Q: The target is a bacterial DUF5615 domain-containing protein: MKFLIDECLHTSLVAVAGDYGHDCFHINWLGLSGETDWDLMPRIVEEDFTFVTNNARDFRKLYAKEELHAGLVIIVPQVLPELQRQLFALTLQELIEGGEIVNEVIEVSLDGDEAILTRYSLPGD

The starting nanobody, numbered sequentially along its chain, is: QLQLVESGGGLVQAGGSMRLSCAASRNVENFIMGWHRQAPGKQRELVAKILLDLTLYADSVKGRFTISRDNTKNTVYLQMNSLKVEDTAVYYCAANEPGYTEIYWGQGTQVTVSS

This is the structural model for those sequences.
């Protein structure tokens, strides 16, 4: 898979995806920092990125308008990089078990020490 | 290369408790460890996972089951409380080393909850 990590998430997530054999880029490395979400979407879709962000509200709305996309990962909690990497590793392991994320969203949140993974279609049925 | 051996299953009355153990043949401290179950005529389903101190539970077991680990014994546990008849299944231990796609499975242990 090919991941794009949003500027709000730590660059060390690139290595986590790479360990699983995925291509992964951070938005800062592509010179796309500071782009509006609306302007970023055509690039994400055209280049077949699976996008990784903590901005659930804005990207749910944008992805709801996309007929075909390579998937969205939302890591909801604002946490330190070590915990971001652990949540992302659980997500990547879910992709091994659950398969491709085409037209789907994986949201990852925390309740204390408990991770909560929610996988759903977007656009919805 | 990695062997997992489950133990602790058996027959228990509804409302009872049981603890499953999964012994690993080597250190699994950095692995994603988990429990899955398969009831007769159903597909295997996730029960719980643990990565370091981070845990994840299926909705059907949340608040009743607890996954834990003892890295000094290379062992992962599933404490099952308030057991229900629908918890009857073969329970499997699973291990995945981060950065590898292979999942190691144990042989399974039967849990039977009687009313």

Every structure and binding outcome here is computed rather than measured.

How do the binder edits D53G and G99K compare with the start?

A: The mutant probably matches it, so the start remains the baseline. Binder position 53 only grazes target Asp113 either way. Lys99 rests against target Asp19, which Gly99 hardly reached, with no net predicted benefit.

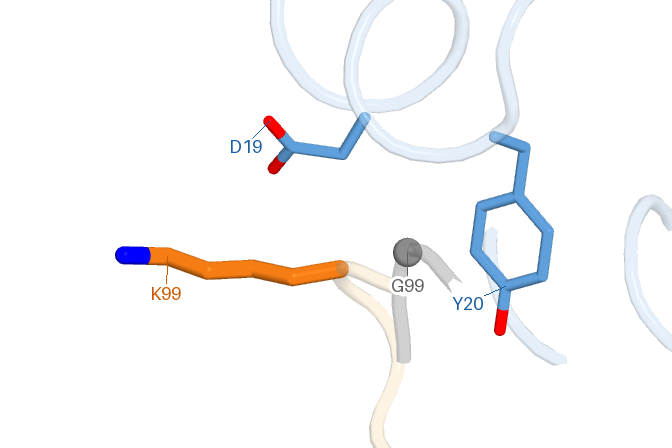
G99K near target Asp19 and Tyr20, with the old side chain gray, the new orange and target residues blue. Only one of the repeated predictions is pictured each time, with dashes for its possible hydrogen bonds; the description keeps to bonds found in a majority of the models.

Q: If the baseline acquires L51F, which way does binding move?

A: Upward, the prediction says, and this becomes the baseline. Like leucine, Phe51 in CDR2 lies against the target's helical Gln86 and Leu90. Its broader ring may cover them better. Binder Asn96 also replaces Lys49 in hydrogen bonding to target Gln93.

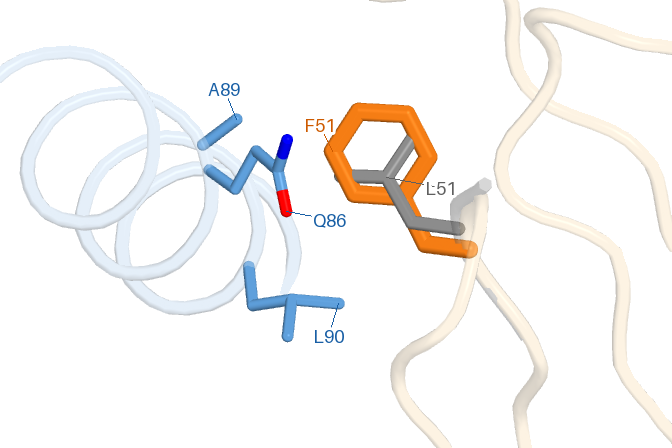
L51F beside target Gln86, Ala89 and Leu90.

Q: Are L54M and Y57K good or bad news for binding?

A: Good news, as modelled, and both are kept. Leu54 touched target Leu83 and Leu90; Met54 touches Leu83, Gln86 and Leu87, with a backbone hydrogen bond to Gln86. Where Tyr57 simply leaned on target Glu114, Lys57 adds a salt bridge, meets Ile116 and pairs its backbone with Ala115 and Leu117. Binder Thr55 loses its own backbone pairing, suggesting a rearranged grip on the target strand.

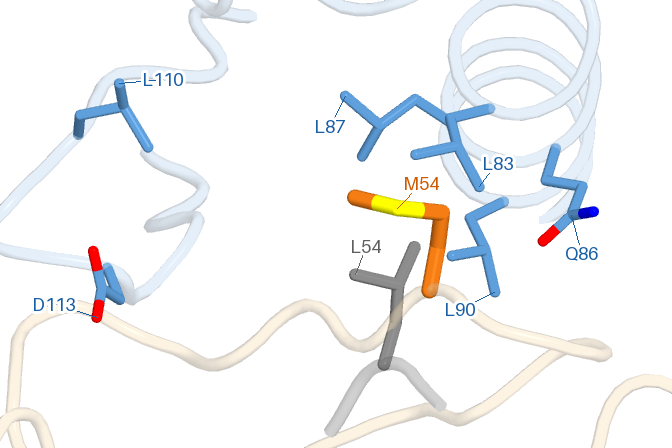
L54M among target Leu83, Gln86, Leu87 and Leu90.

Q: How do D53S, M54V and I103F fare against the baseline?

A: They probably underperform it by far. Ser53 and Val54 both lose target Leu83, and valine also gives up Leu87 and the backbone bond to Gln86. Phe103 extends beyond target Glu97 to Gln93 and Ile96, but binder Lys49 loses its Glu97 salt bridge. Valine may be too short, though no edit is isolated.

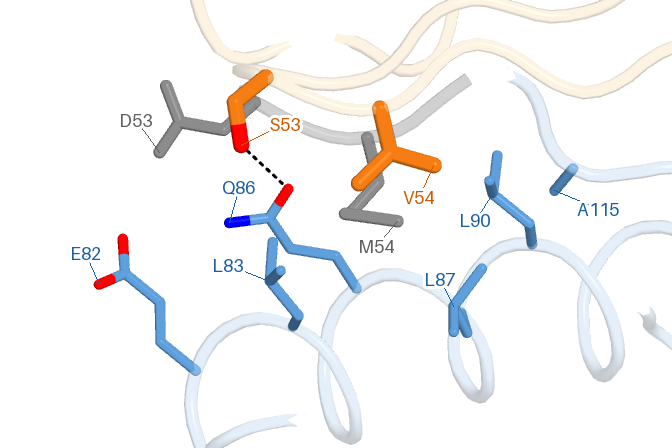
M54V and D53S near target Leu83, Gln86, Leu87 and Leu90.

Q: Suppose the baseline takes M54L alone. Where does binding go?

A: Sharply downward, in the prediction. Leu54 keeps methionine's packing partners and adds target Leu90, but the backbone bond to Gln86 disappears and binder Asp53 leaves target Leu83. Unbranched, flexible methionine may fit this helix in a way that branched leucine and valine cannot.

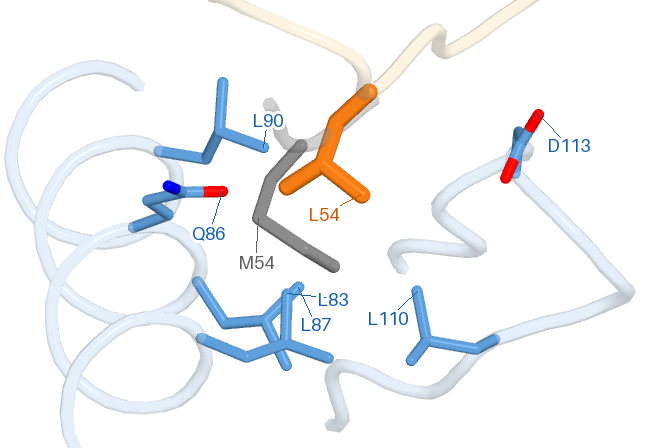
M54L among target Leu83, Gln86, Leu87 and Leu90.

Q: What kind of news is F51M?

A: Very bad news for predicted binding. In the baseline, Phe51 spans target Gln86, Ala89 and Leu90, whereas Met51 reaches only Leu90. Since leucine also trails phenylalanine here, a broad, flat ring seems to matter beyond simple hydrophobicity.

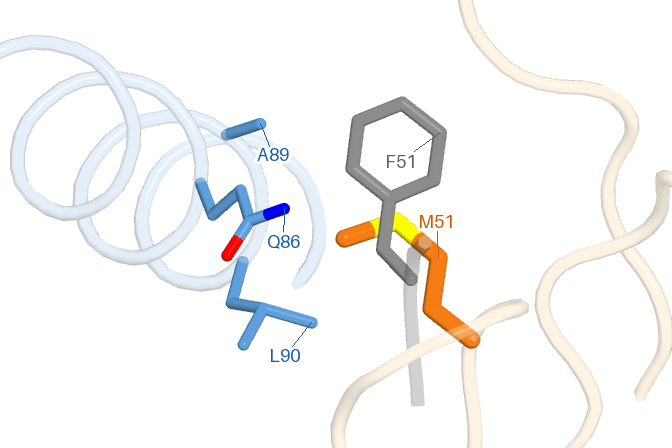
F51M beside target Gln86, Ala89 and Leu90.

Q: How does L52I compare with the baseline?

A: It probably performs about equally and is not adopted. Both isomers rest on target Gln86, so this contact seems indifferent to where the side chain branches.

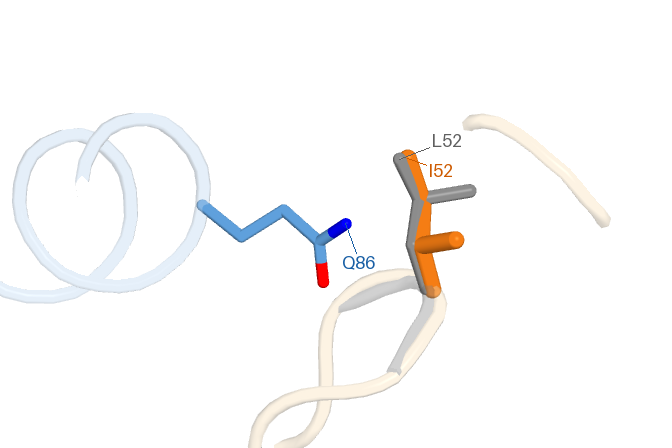
L52I beside target Gln86.

Q: With L56V, Y100P and I103L, which way would binding move?

A: Upward, by prediction, and all three join the baseline. Val56 keeps target Leu90 and Leu117 while dropping Val108 and Ala115. In CDR3, Pro100 settles against target Tyr20, which Tyr100 only brushed, and Leu103 preserves the contact with target Glu97. Framework Lys62 gains a salt bridge to target Asp111. Proline may steady the loop, but the credit cannot be divided.

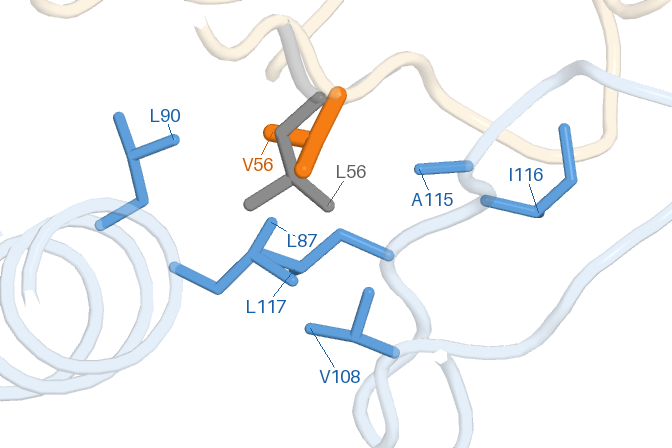
L56V near target Leu90, Val108, Ala115 and Leu117.

Q: Are K57R and L103Y good or bad news?

A: Very bad news, as computed. Arg57 retains the salt bridge to target Glu114 but loses Ile116 and the backbone pairing with Ala115 and Leu117. Tyr103 adds hydrogen bonds to target Gln93 and Glu97 without rescuing the mutant. Positive charge alone may not suffice at position 57.

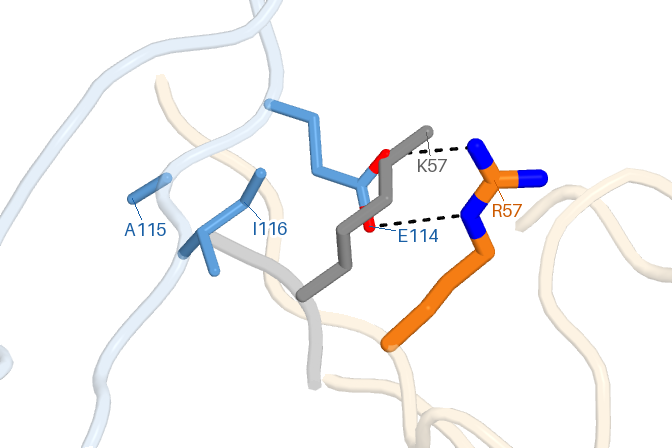
K57R beside target Glu114, Ala115 and Ile116.

Q: How do I32F and K49D affect the binder?

A: It probably falls far below the baseline. Position 32 in CDR1 touches target Gln93 either way. Lys49 formed salt bridges with target Glu94 and Glu97, whereas Asp49 puts a negative charge near Glu97, and binder Phe51 loses its helix contacts. Repulsion is a plausible cause, though Phe32 may contribute.

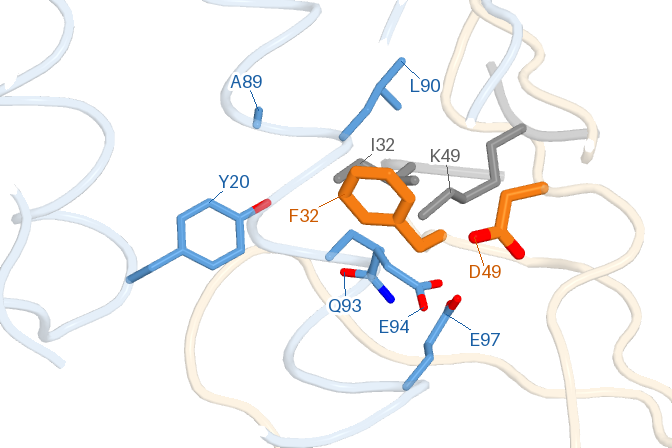
K49D and I32F near target Leu90, Gln93, Glu94 and Glu97.

Q: If the baseline acquires L52T, K57V and N96S, where does binding head?

A: Steeply downward, the prediction says. Thr52 lets go of target Gln86. Val57 keeps the backbone pairing but loses target Ile116 and the Glu114 salt bridge, while Ser96 still bonds to target Gln93. Binder Phe51 again leaves the helix, so strand pairing alone appears insufficient.

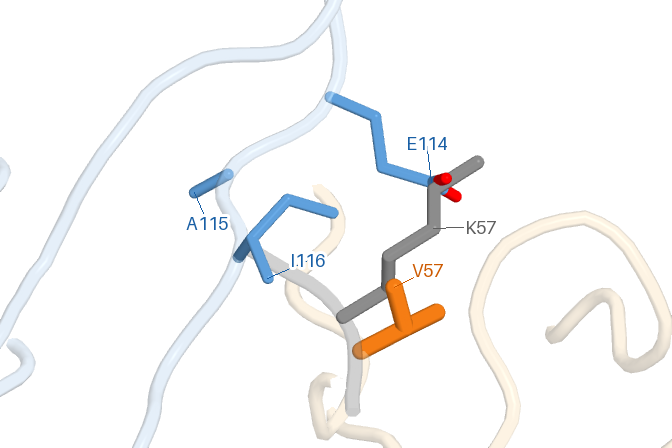
K57V beside target Glu114, Ala115 and Ile116.

Q: What is the news for N96H with P100Y?

A: Very bad, as modelled. His96 trades asparagine's hydrogen bond to target Gln93 for one to Tyr20, touching both residues. Tyr100 only skims target Tyr20, where proline sat closely. This fits a preference for proline, but either edit could be responsible.

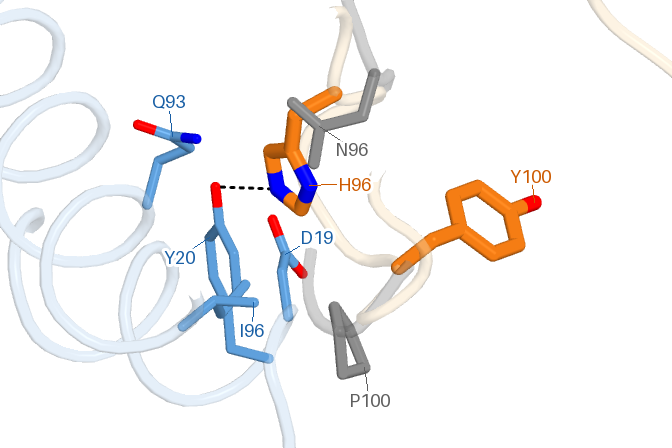
N96H and P100Y near target Tyr20, Gln93 and Ile96.

Q: How do I32H, T55Y and V56L measure up?

A: They probably trail the baseline by a wide margin. His32 keeps target Gln93 and adds a hydrogen bond to Tyr20. Tyr55 pairs its backbone with target Asp113 and Ala115, where threonine was scarcely engaged, while Leu56 swaps target Leu90 and Leu117 for Ala115. Binder Lys49 loses its bridge to target Glu94, so the new bonds may cost better ones.

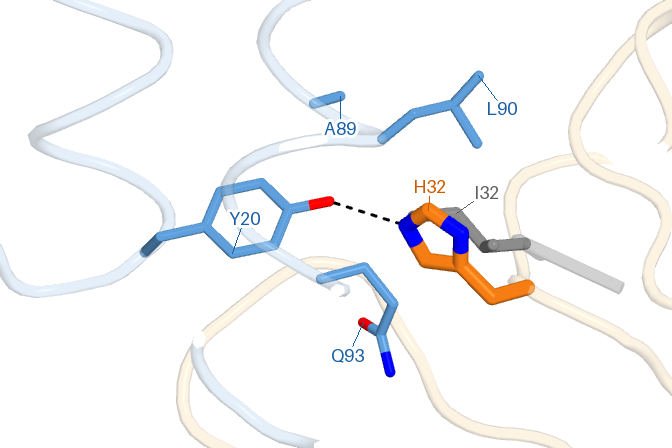
I32H near target Tyr20, Ala89, Leu90 and Gln93.

Q: Which direction would G99V and L103K take binding?

A: Far downward, by prediction. Val99 meets target Asp19, which glycine hardly touched, and Lys103 turns packing against target Glu97 into a salt bridge. These local gains do not explain the drop. Farther away, binder Lys57 loses target Ile116 and its backbone bond to Ala115, which may matter more.

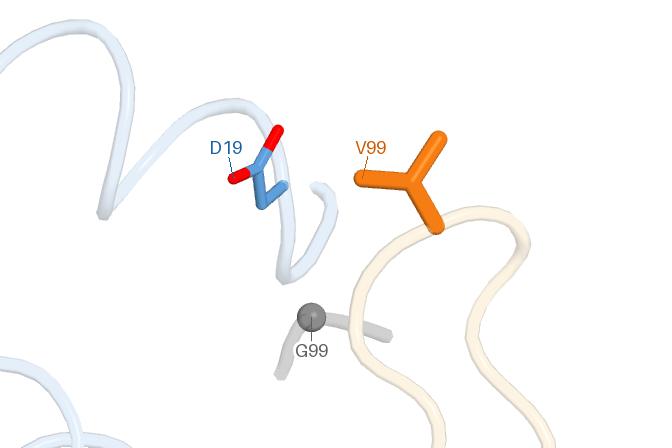
G99V near target Asp19, with the old binder laid onto the new pose.

Q: Are L52G, K57Y and G99R good or bad news?

A: Very bad news for predicted binding. The binder shifts position, Gly52 nearly loses target Gln86, and Tyr57 touches target Glu114 without lysine's salt bridge or strand pairing. Arg99 reaches target Asp19, apparently too little to compensate.

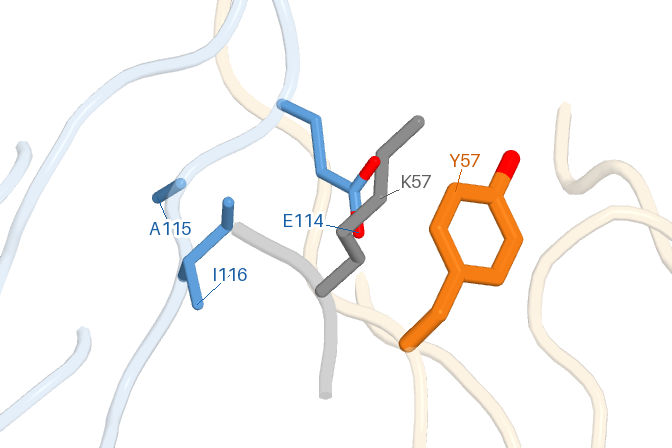
K57Y beside target Glu114, Ala115 and Ile116.

Q: How do M54L, K57Y and P100Y compare with the baseline?

A: They probably underperform it greatly. Leu54 loses the backbone bond to target Gln86, Tyr57 keeps only packing against target Glu114, and Tyr100 loosens from target Tyr20. M54L was already costly alone, so the others' shares are unclear.

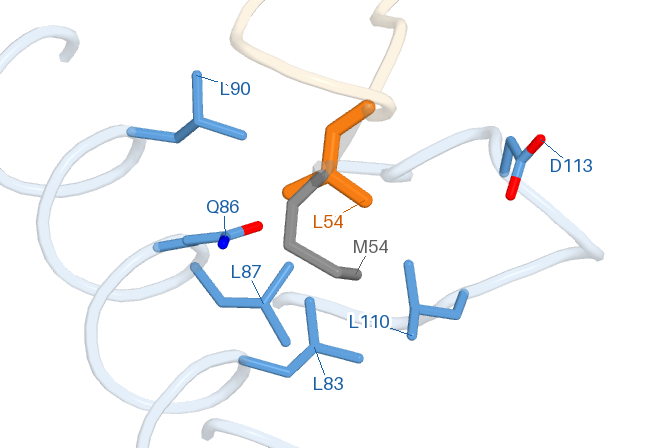
M54L among target Leu83, Gln86, Leu87 and Leu90.

Q: Which design comes out best overall?

A: The one carrying L51F, L54M, L56V, Y57K, Y100P and I103L. It is predicted to bind far better than the start, with a confidently modelled interface: QLQLVESGGGLVQAGGSMRLSCAASRNVENFIMGWHRQAPGKQRELVAKIFLDMTVKADSVKGRFTISRDNTKNTVYLQMNSLKVEDTAVYYCAANEPGPTELYWGQGTQVTVSS

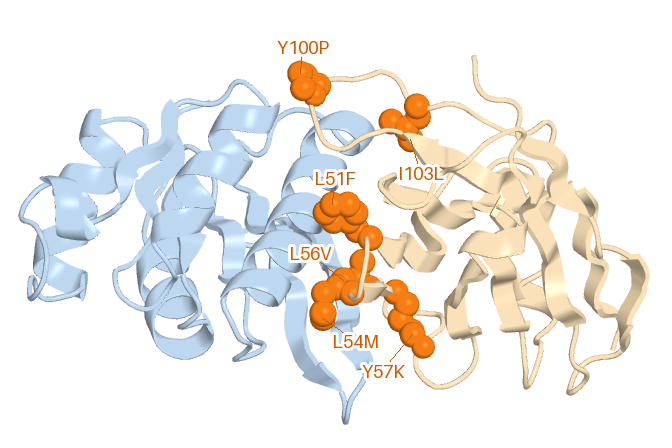
The final complex, with the target pale blue, the binder pale orange and side chains that differ from the start as orange spheres.

Q: What does this target want from a binder?

A: The predictions favor a CDR2 that grips both helix and strand. The clearest preferences, supported by single edits, are aromatic Phe51 over target Gln86, Ala89 and Leu90, and flexible Met54 against target Leu83, Gln86 and Leu87. Binder position 52 accepts leucine or isoleucine.

Combined edits suggest keeping Lys49 beside target Glu94 and Glu97, and Lys57 bridging to target Glu114 while pairing with the strand. They also favor compact Val56 on target Leu90 and Leu117, Asn96 bonding to target Gln93, Pro100 on target Tyr20 and Leu103 on target Glu97, though none is tested alone.

The predictions disfavor losing the ring at binder position 51, leucine or valine at 54 and, less certainly, an acid at 49 or replacing Lys57. Extra contacts elsewhere are not expected to pay when they disturb this core.